Substitutions in a nanobody against a Nocardioides phosphatase-domain protein

The nanobody covers a patch of helices, adjoining loops and a short stretch of strand on its target, a tyrosine specific protein phosphatases domain-containing protein from Nocardioides. Every structure and binding effect described here is computed rather than measured.

Target sequence: MPLCADPWNEVVPGLFQGGHDVLSQSGSACVVGDEFDLVVSLATRPGYGPSEGVEHVVLRLADAAIDPATGARVDEVAGRVADAVGDGRRVLVRCSGGLNRSGLVVASALVRLGSTPDAAIGAVRAARGPWALTNPGFVAHLRA

Starting nanobody: EVQLVESGGGLVQAGGSLRLSCVASGITNSNTVRAWYRQPPGNERDWVATIIGDFTLYADSVKGRFTVSRDNAKNTLYLQMNSLEPEDTATYYCWDYKYDIWGQGTLVTVSS

The predicted pose of the binder on its target:
Amino acid sequence: MPLCADPWNEVVPGLFQGGHDVLSQSGSACVVGDEFDLVVSLATRPGYGPSEGVEHVVLRLADAAIDPATGARVDEVAGRVADAVGDGRRVLVRCSGGLNRSGLVVASALVRLGSTPDAAIGAVRAARGPWALTNPGFVAHLRA
Amino acid sequence: EVQLVESGGGLVQAGGSLRLSCVASGITNSNTVRAWYRQPPGNERDWVATIIGDFTLYADSVKGRFTVSRDNAKNTLYLQMNSLEPEDTATYYCWDYKYDIWGQGTLVTVSS
Repeated sequence: MPLCADPWNEVVPGLFQGGHDVLSQSGSACVVGDEFDLVVSLATRPGYGPSEGVEHVVLRLADAAIDPATGARVDEVAGRVADAVGDGRRVLVRCSGGLNRSGLVVASALVRLGSTPDAAIGAVRAARGPWALTNPGFVAHLRA
Repeated sequence: EVQLVESGGGLVQAGGSLRLSCVASGITNSNTVRAWYRQPPGNERDWVATIIGDFTLYADSVKGRFTVSRDNAKNTLYLQMNSLEPEDTATYYCWDYKYDIWGQGTLVTVSS
């Protein structure tokens, strides 16, 4: 699975998707300070922020098959992301690679904002590239 | 009181154009998430488009034919519908994400 060129990308206004690893630079480019009003981390890395005072939601996910309880937790966090975007806040959703887990939560938030699953998947892939949302269990969750 | 009121529906020939309006009251204009939905006769409500800031996501079935725009001075959201097809026949609804409110709907009928 190739690394992304950018630490994060704006998928729709105010909603960013990112990771901890990037193709062209050391991981320090992915360190988050106060650039965002809300950061959602689906994997954590010590020293990668965000700064104290920034709202930080952690939901550790495996890039693997998704069970109903995990799916419900994803949907709950996606609702918080959608609400924050609807309030005009800047939101980062990140995992390690910035492709599958973060893509699942970002796409779930877009569906909550009214999009179809396929339009949401397309938006994620347009921003993070064709390797985003290749986990078939995540795609199936979005389509359910 | 927060309200959305759609207007601009009517009867139009296939290939024609129509512009729908959604006037909001009691809601601030900027940076809101709004959407257009439609309900074809005897069917469930389908998503058409969502506007987030200055960016719009479109359903595949309407891309290239429909355009959403916003006039903040008039607190109005528009749906410009071009190249209309009989399958576009539906009651069109405006929706505000923050307040989870719908307008009354406006009927669009596209004759073949």

Residues are numbered sequentially along each chain, not by an antibody scheme. At the start, the binder's CDR2 lies over target Val12 and Pro13, while all three CDRs meet target Leu113. Binder framework residue Trp47 rests on target Gly114, Ser115, Thr116 and Ala119. Each variant is compared with the parent sequence, the best design so far.

1. What follows from changing binder threonine 32 to isoleucine, at a CDR1 position with no steady target contact? Predicted affinity increases, and the variant becomes the parent sequence. Ile32 grazes target Gly86, so the gain may come from a little extra nonpolar contact where glycine leaves the helix backbone exposed.

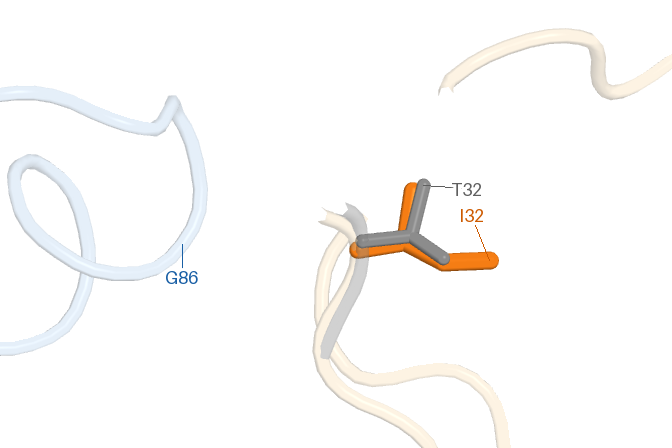
Binder threonine 32 to isoleucine beside target Gly86, with the old side chain gray, the new one orange and the target blue. In every panel, a dashed line is a polar contact in that particular model; the text follows the consensus of the predictions, so the two can differ.

2. Binder Phe55 in CDR2 rests against target Val12 and Pro13, so what does phenylalanine 55 to leucine do? It is predicted to diminish binding greatly, and the parent sequence stays. No reliable bound arrangement emerges. Leucine is also hydrophobic, which suggests that the ring's size or flat shape matters here.

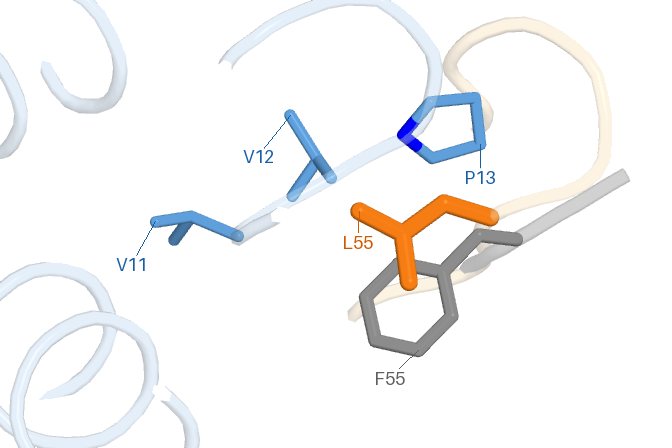
Binder phenylalanine 55 to leucine, overlaid on the parent's pose, with target Val11, Val12 and Pro13.

3. How does the binder fare with isoleucine 32 to leucine and isoleucine 52 to threonine, when Ile32 grazes target Gly86 and Ile52, in CDR2, sits against target Val12? Predicted affinity decreases sharply, and neither substitution is kept. The variant cannot be placed with confidence. Smaller, polar threonine may cover Val12 poorly, but the two effects cannot be separated.

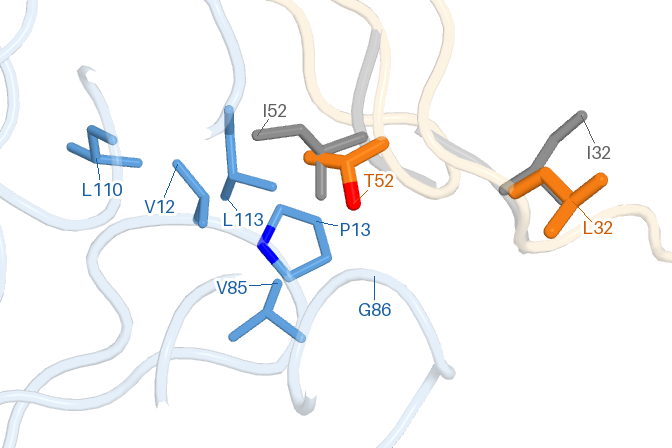
Binder isoleucine 32 to leucine and isoleucine 52 to threonine, near target Val12, Pro13 and Gly86.

4. What happens when phenylalanine 55 to leucine, over target Val12 and Pro13, is paired with lysine 98 to histidine, where the binder's CDR3 brushes target Asp87? The pair is predicted to diminish binding severely and is dropped. No dependable pose results. Losing Phe55 was damaging alone, so the histidine's own effect is unknown.

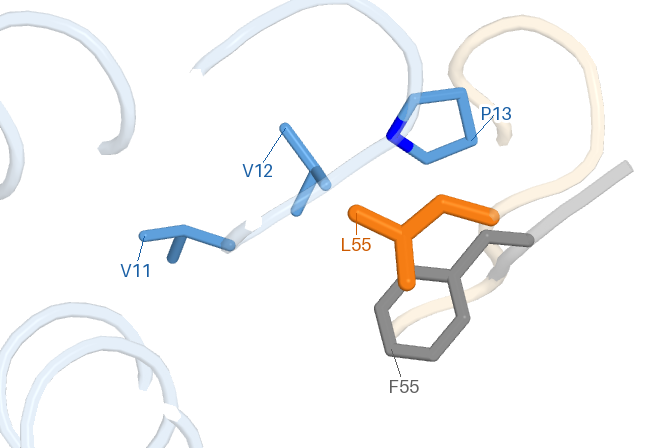
Binder phenylalanine 55 to leucine in this variant, laid onto the parent's pose beside target Val11, Val12 and Pro13.

5. Binder Thr50 in CDR2 hydrogen-bonds to the backbone of target Leu113, so what comes of threonine 50 to tyrosine? Predicted affinity decreases steeply, and threonine stays. The modelled complex is too uncertain to show contacts. Both residues carry a hydroxyl, but tyrosine holds it much farther out, on a ring that probably does not fit.

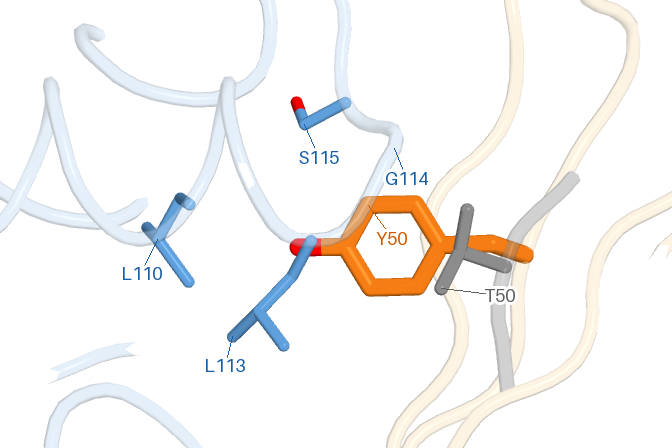
Binder threonine 50 to tyrosine, with target Leu110, Leu113, Gly114 and Ser115.

6. What is the effect of tyrosine 97 to histidine, given that this binder CDR3 residue lies against target Ala82, Asp83, Arg112 and Leu113 and hydrogen-bonds to Asp83? A large decrease in predicted affinity leaves the parent sequence in place. The variant finds no convincing pose. Histidine's smaller ring may be unable to cover this surface and still reach Asp83.

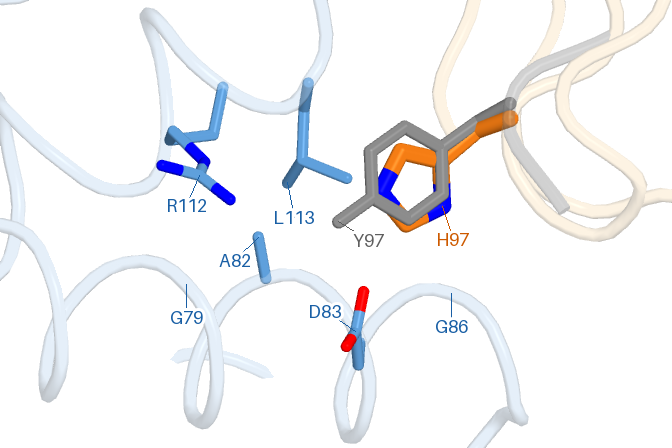
Binder tyrosine 97 to histidine among target Ala82, Asp83, Arg112 and Leu113.

7. Binder Val33 in CDR1 contacts target Leu113, and binder Tyr97 spans target Ala82, Asp83, Arg112 and Leu113, so how do valine 33 to leucine and tyrosine 97 to isoleucine perform together? They are predicted to diminish binding greatly and are discarded. The binder's placement becomes uncertain. Isoleucine lacks both ring and hydroxyl, a plausible cause, though Leu33 could also crowd the interface.

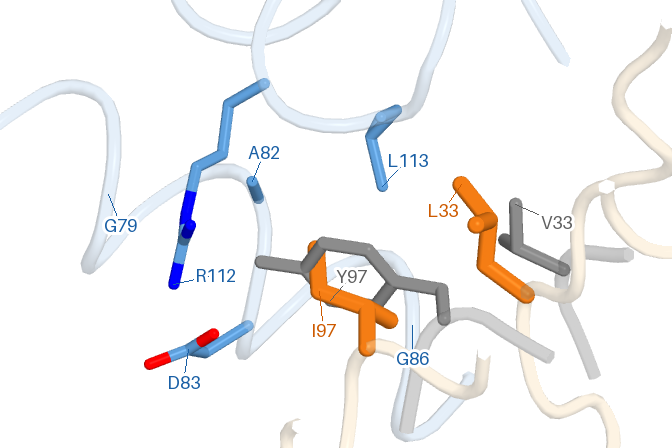
Binder valine 33 to leucine and tyrosine 97 to isoleucine, with target Ala82, Asp83, Arg112 and Leu113.

8. What of phenylalanine 55 to histidine with leucine 57 to glutamate in the binder's CDR2, where the first residue covers target Val12 and Pro13 and the second skims target Leu110, Ser115 and Ala123? Predicted affinity decreases markedly, so the parent sequence stands. No trustworthy pose is found. Both substitutions bring polar groups to a mostly nonpolar surface, and either could be responsible.

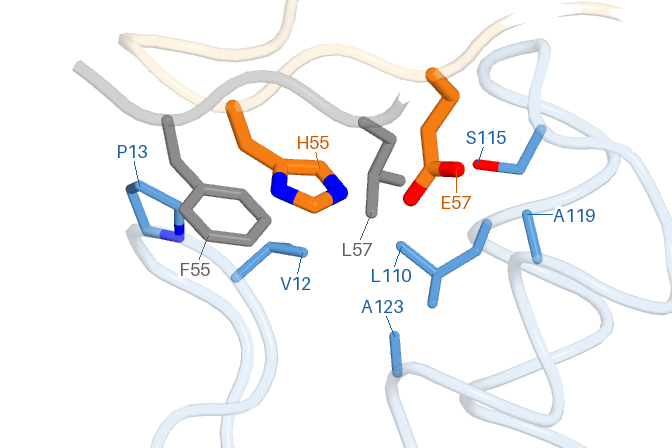
Binder phenylalanine 55 to histidine and leucine 57 to glutamate, with target Val12, Pro13, Leu110, Ser115 and Ala123.

9. Binder Gly53 in CDR2 has no lasting contact with the target, so what does glycine 53 to arginine bring? It is predicted to boost binding and joins the parent sequence. Arg53 lies against target Pro13 and Gly88 and hydrogen-bonds to the backbone of target Arg89. A long side chain probably helps by reaching surface that glycine cannot.

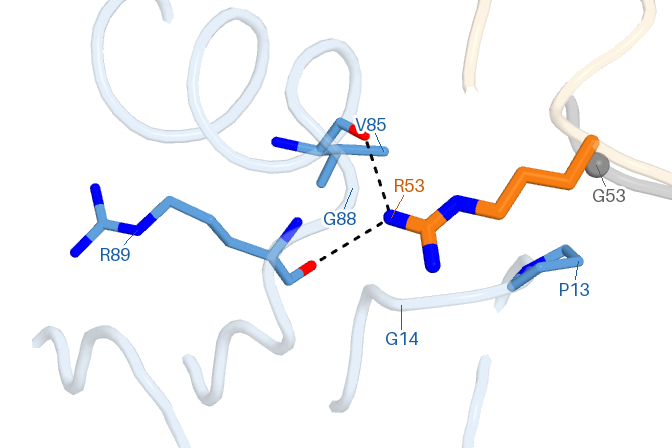
Binder glycine 53 to arginine, near target Pro13, Gly88 and Arg89.

10. How does isoleucine 52 to lysine turn out, at the binder position resting on target Val12? Predicted affinity decreases sharply, and Ile52 is retained. The variant has no well-defined pose, perhaps because burying a charge against nonpolar surface is costly.

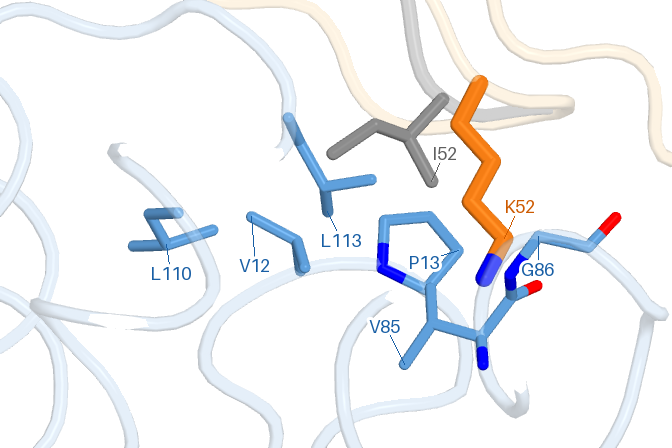
Binder isoleucine 52 to lysine, overlaid on the parent's pose, with target Val12, Pro13, Val85 and Leu113.

11. Binder Arg53 contacts target Pro13 and Gly88 and bonds to the Arg89 backbone, so what results from arginine 53 to tyrosine? Predicted affinity is essentially unchanged, and the parent sequence keeps arginine. Tyr53 only brushes Pro13 and Gly88, while binder Tyr97 gains a hydrogen bond to the backbone of target Asp83. That gain may offset the lost contacts, or arginine's particular chemistry may matter little.

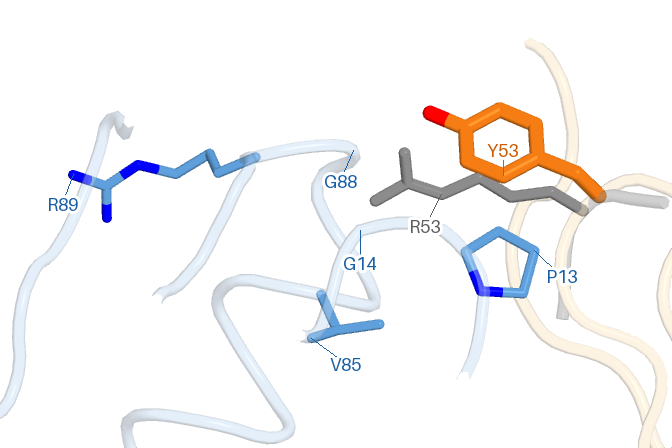
Binder arginine 53 to tyrosine, near target Pro13, Gly88 and Arg89.

12. What does tyrosine 97 to arginine do, where the binder's ring meets target Ala82, Arg112 and Leu113 and hydrogen-bonds to Asp83? It is predicted to diminish binding greatly and is not kept. Arg97 still contacts Ala82 and Leu113, forms a salt bridge with Asp83 and hydrogen-bonds to the Arg112 backbone, while binder Arg53 loses its bond to target Arg89. The new polar contacts apparently cannot replace the fit of tyrosine's ring.

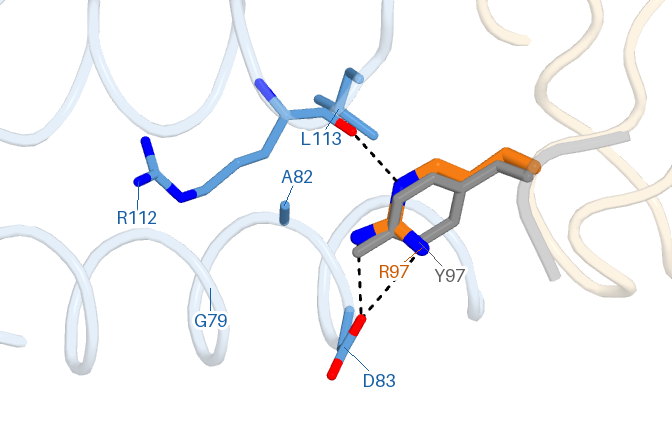
Binder tyrosine 97 to arginine among target Ala82, Asp83, Arg112 and Leu113.

13. With binder Ile52 set against target Val12, what is the consequence of isoleucine 52 to leucine? Predicted affinity decreases steeply, so isoleucine remains. Leu52 touches target Val12, Pro13 and Val85, and these broader contacts do not explain the loss. The position may depend on isoleucine's particular branching as well as its nonpolar character.

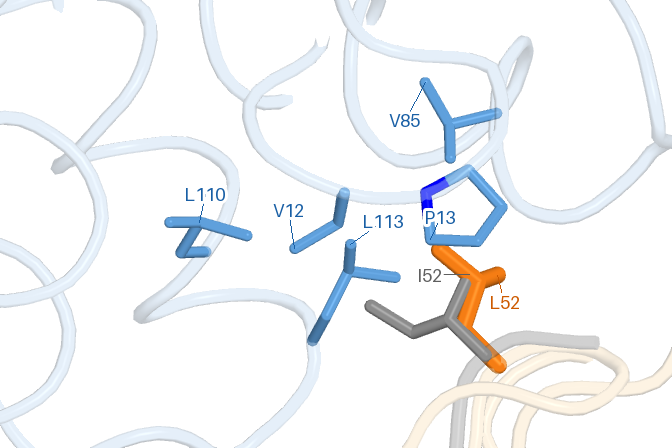
Binder isoleucine 52 to leucine, with target Val12, Pro13 and Val85.

14. How does the binder respond to arginine 53 to valine with leucine 57 to arginine, when Arg53 engages target Pro13, Gly88 and Arg89, and Leu57 lightly touches target Val12, Leu110, Ser115 and Ala123? The decrease in predicted affinity is large, and both substitutions are dropped. No reliable complex is obtained. A charge at position 57 may suit this largely nonpolar patch poorly, as with glutamate earlier, but neither was tried alone.

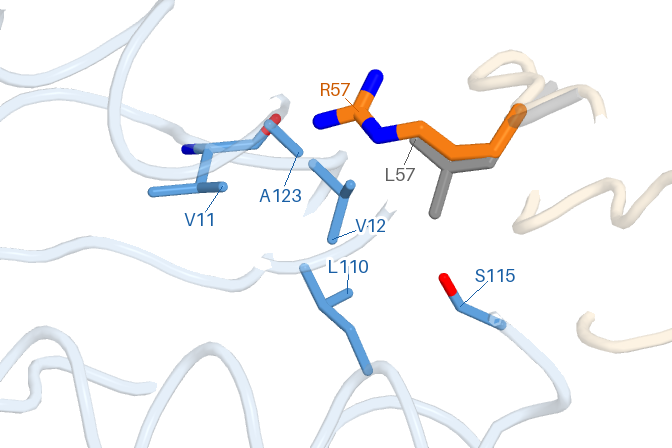
Binder leucine 57 to arginine, laid onto the parent's pose, with target Val12, Leu110, Ser115 and Ala123.

15. Neither Ser30 nor Arg34 in the binder's CDR1 touches the target steadily, so what follows from serine 30 to leucine with arginine 34 to methionine? Together they are predicted to boost binding, and both enter the parent sequence. Neither new residue makes steady target contact, and binder Arg53 loses its contact with target Gly88 and its bond to Arg89. The contacts do not account for the gain, and neither substitution can be credited alone.

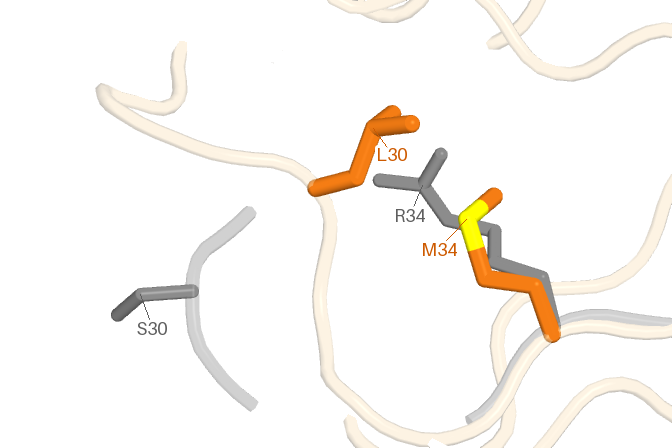
Binder serine 30 to leucine and arginine 34 to methionine, with the old binder laid onto the new pose and no target residue near enough to draw.

The best design is variant 15, whose predicted affinity is far above that of the starting nanobody. It carries serine 30 to leucine, threonine 32 to isoleucine, arginine 34 to methionine and glycine 53 to arginine, and its interface is modelled with confidence.

Final nanobody: EVQLVESGGGLVQAGGSLRLSCVASGITNLNIVMAWYRQPPGNERDWVATIIRDFTLYADSVKGRFTVSRDNAKNTLYLQMNSLEPEDTATYYCWDYKYDIWGQGTLVTVSS

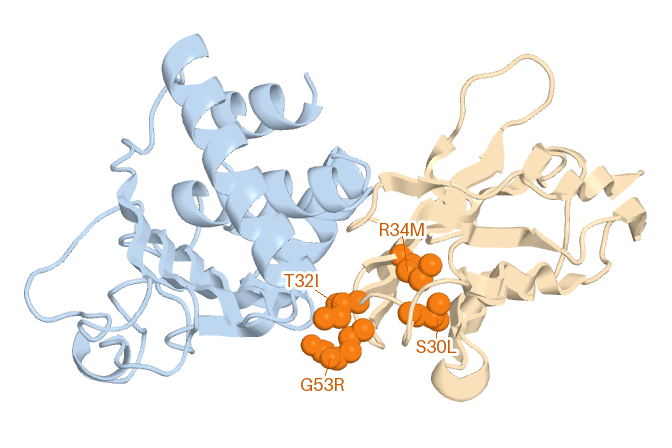
The whole final complex, with the target pale blue, the binder pale orange and side chains that differ from the start as orange spheres.

The predictions favor a binder that fits closely over two nonpolar spots. Over target Val12 and Pro13, they favor the binder's branched Ile52 and aromatic Phe55, with nonpolar Leu57 alongside and a large side chain, arginine or tyrosine, at position 53. Around target Leu113, they favor the binder's small, hydrogen-bonding Thr50 and its Tyr97, which also bonds to target Asp83. Binder Val33 and Trp95 contact Leu113 too, and Trp47 bonds to the backbone of target Gly114, though no variant isolates these three.

Elsewhere in the binder, the predictions prefer nonpolar Ile32 against target Gly86, and Leu30 with Met34 as a pair. They argue against bulk at position 50, charge at 52 and possibly 57, and histidine or arginine at 97. Even leucine in place of Ile52 or Phe55 is predicted to diminish binding greatly, which suggests that hydrophobic side chains here must also match the target's shape.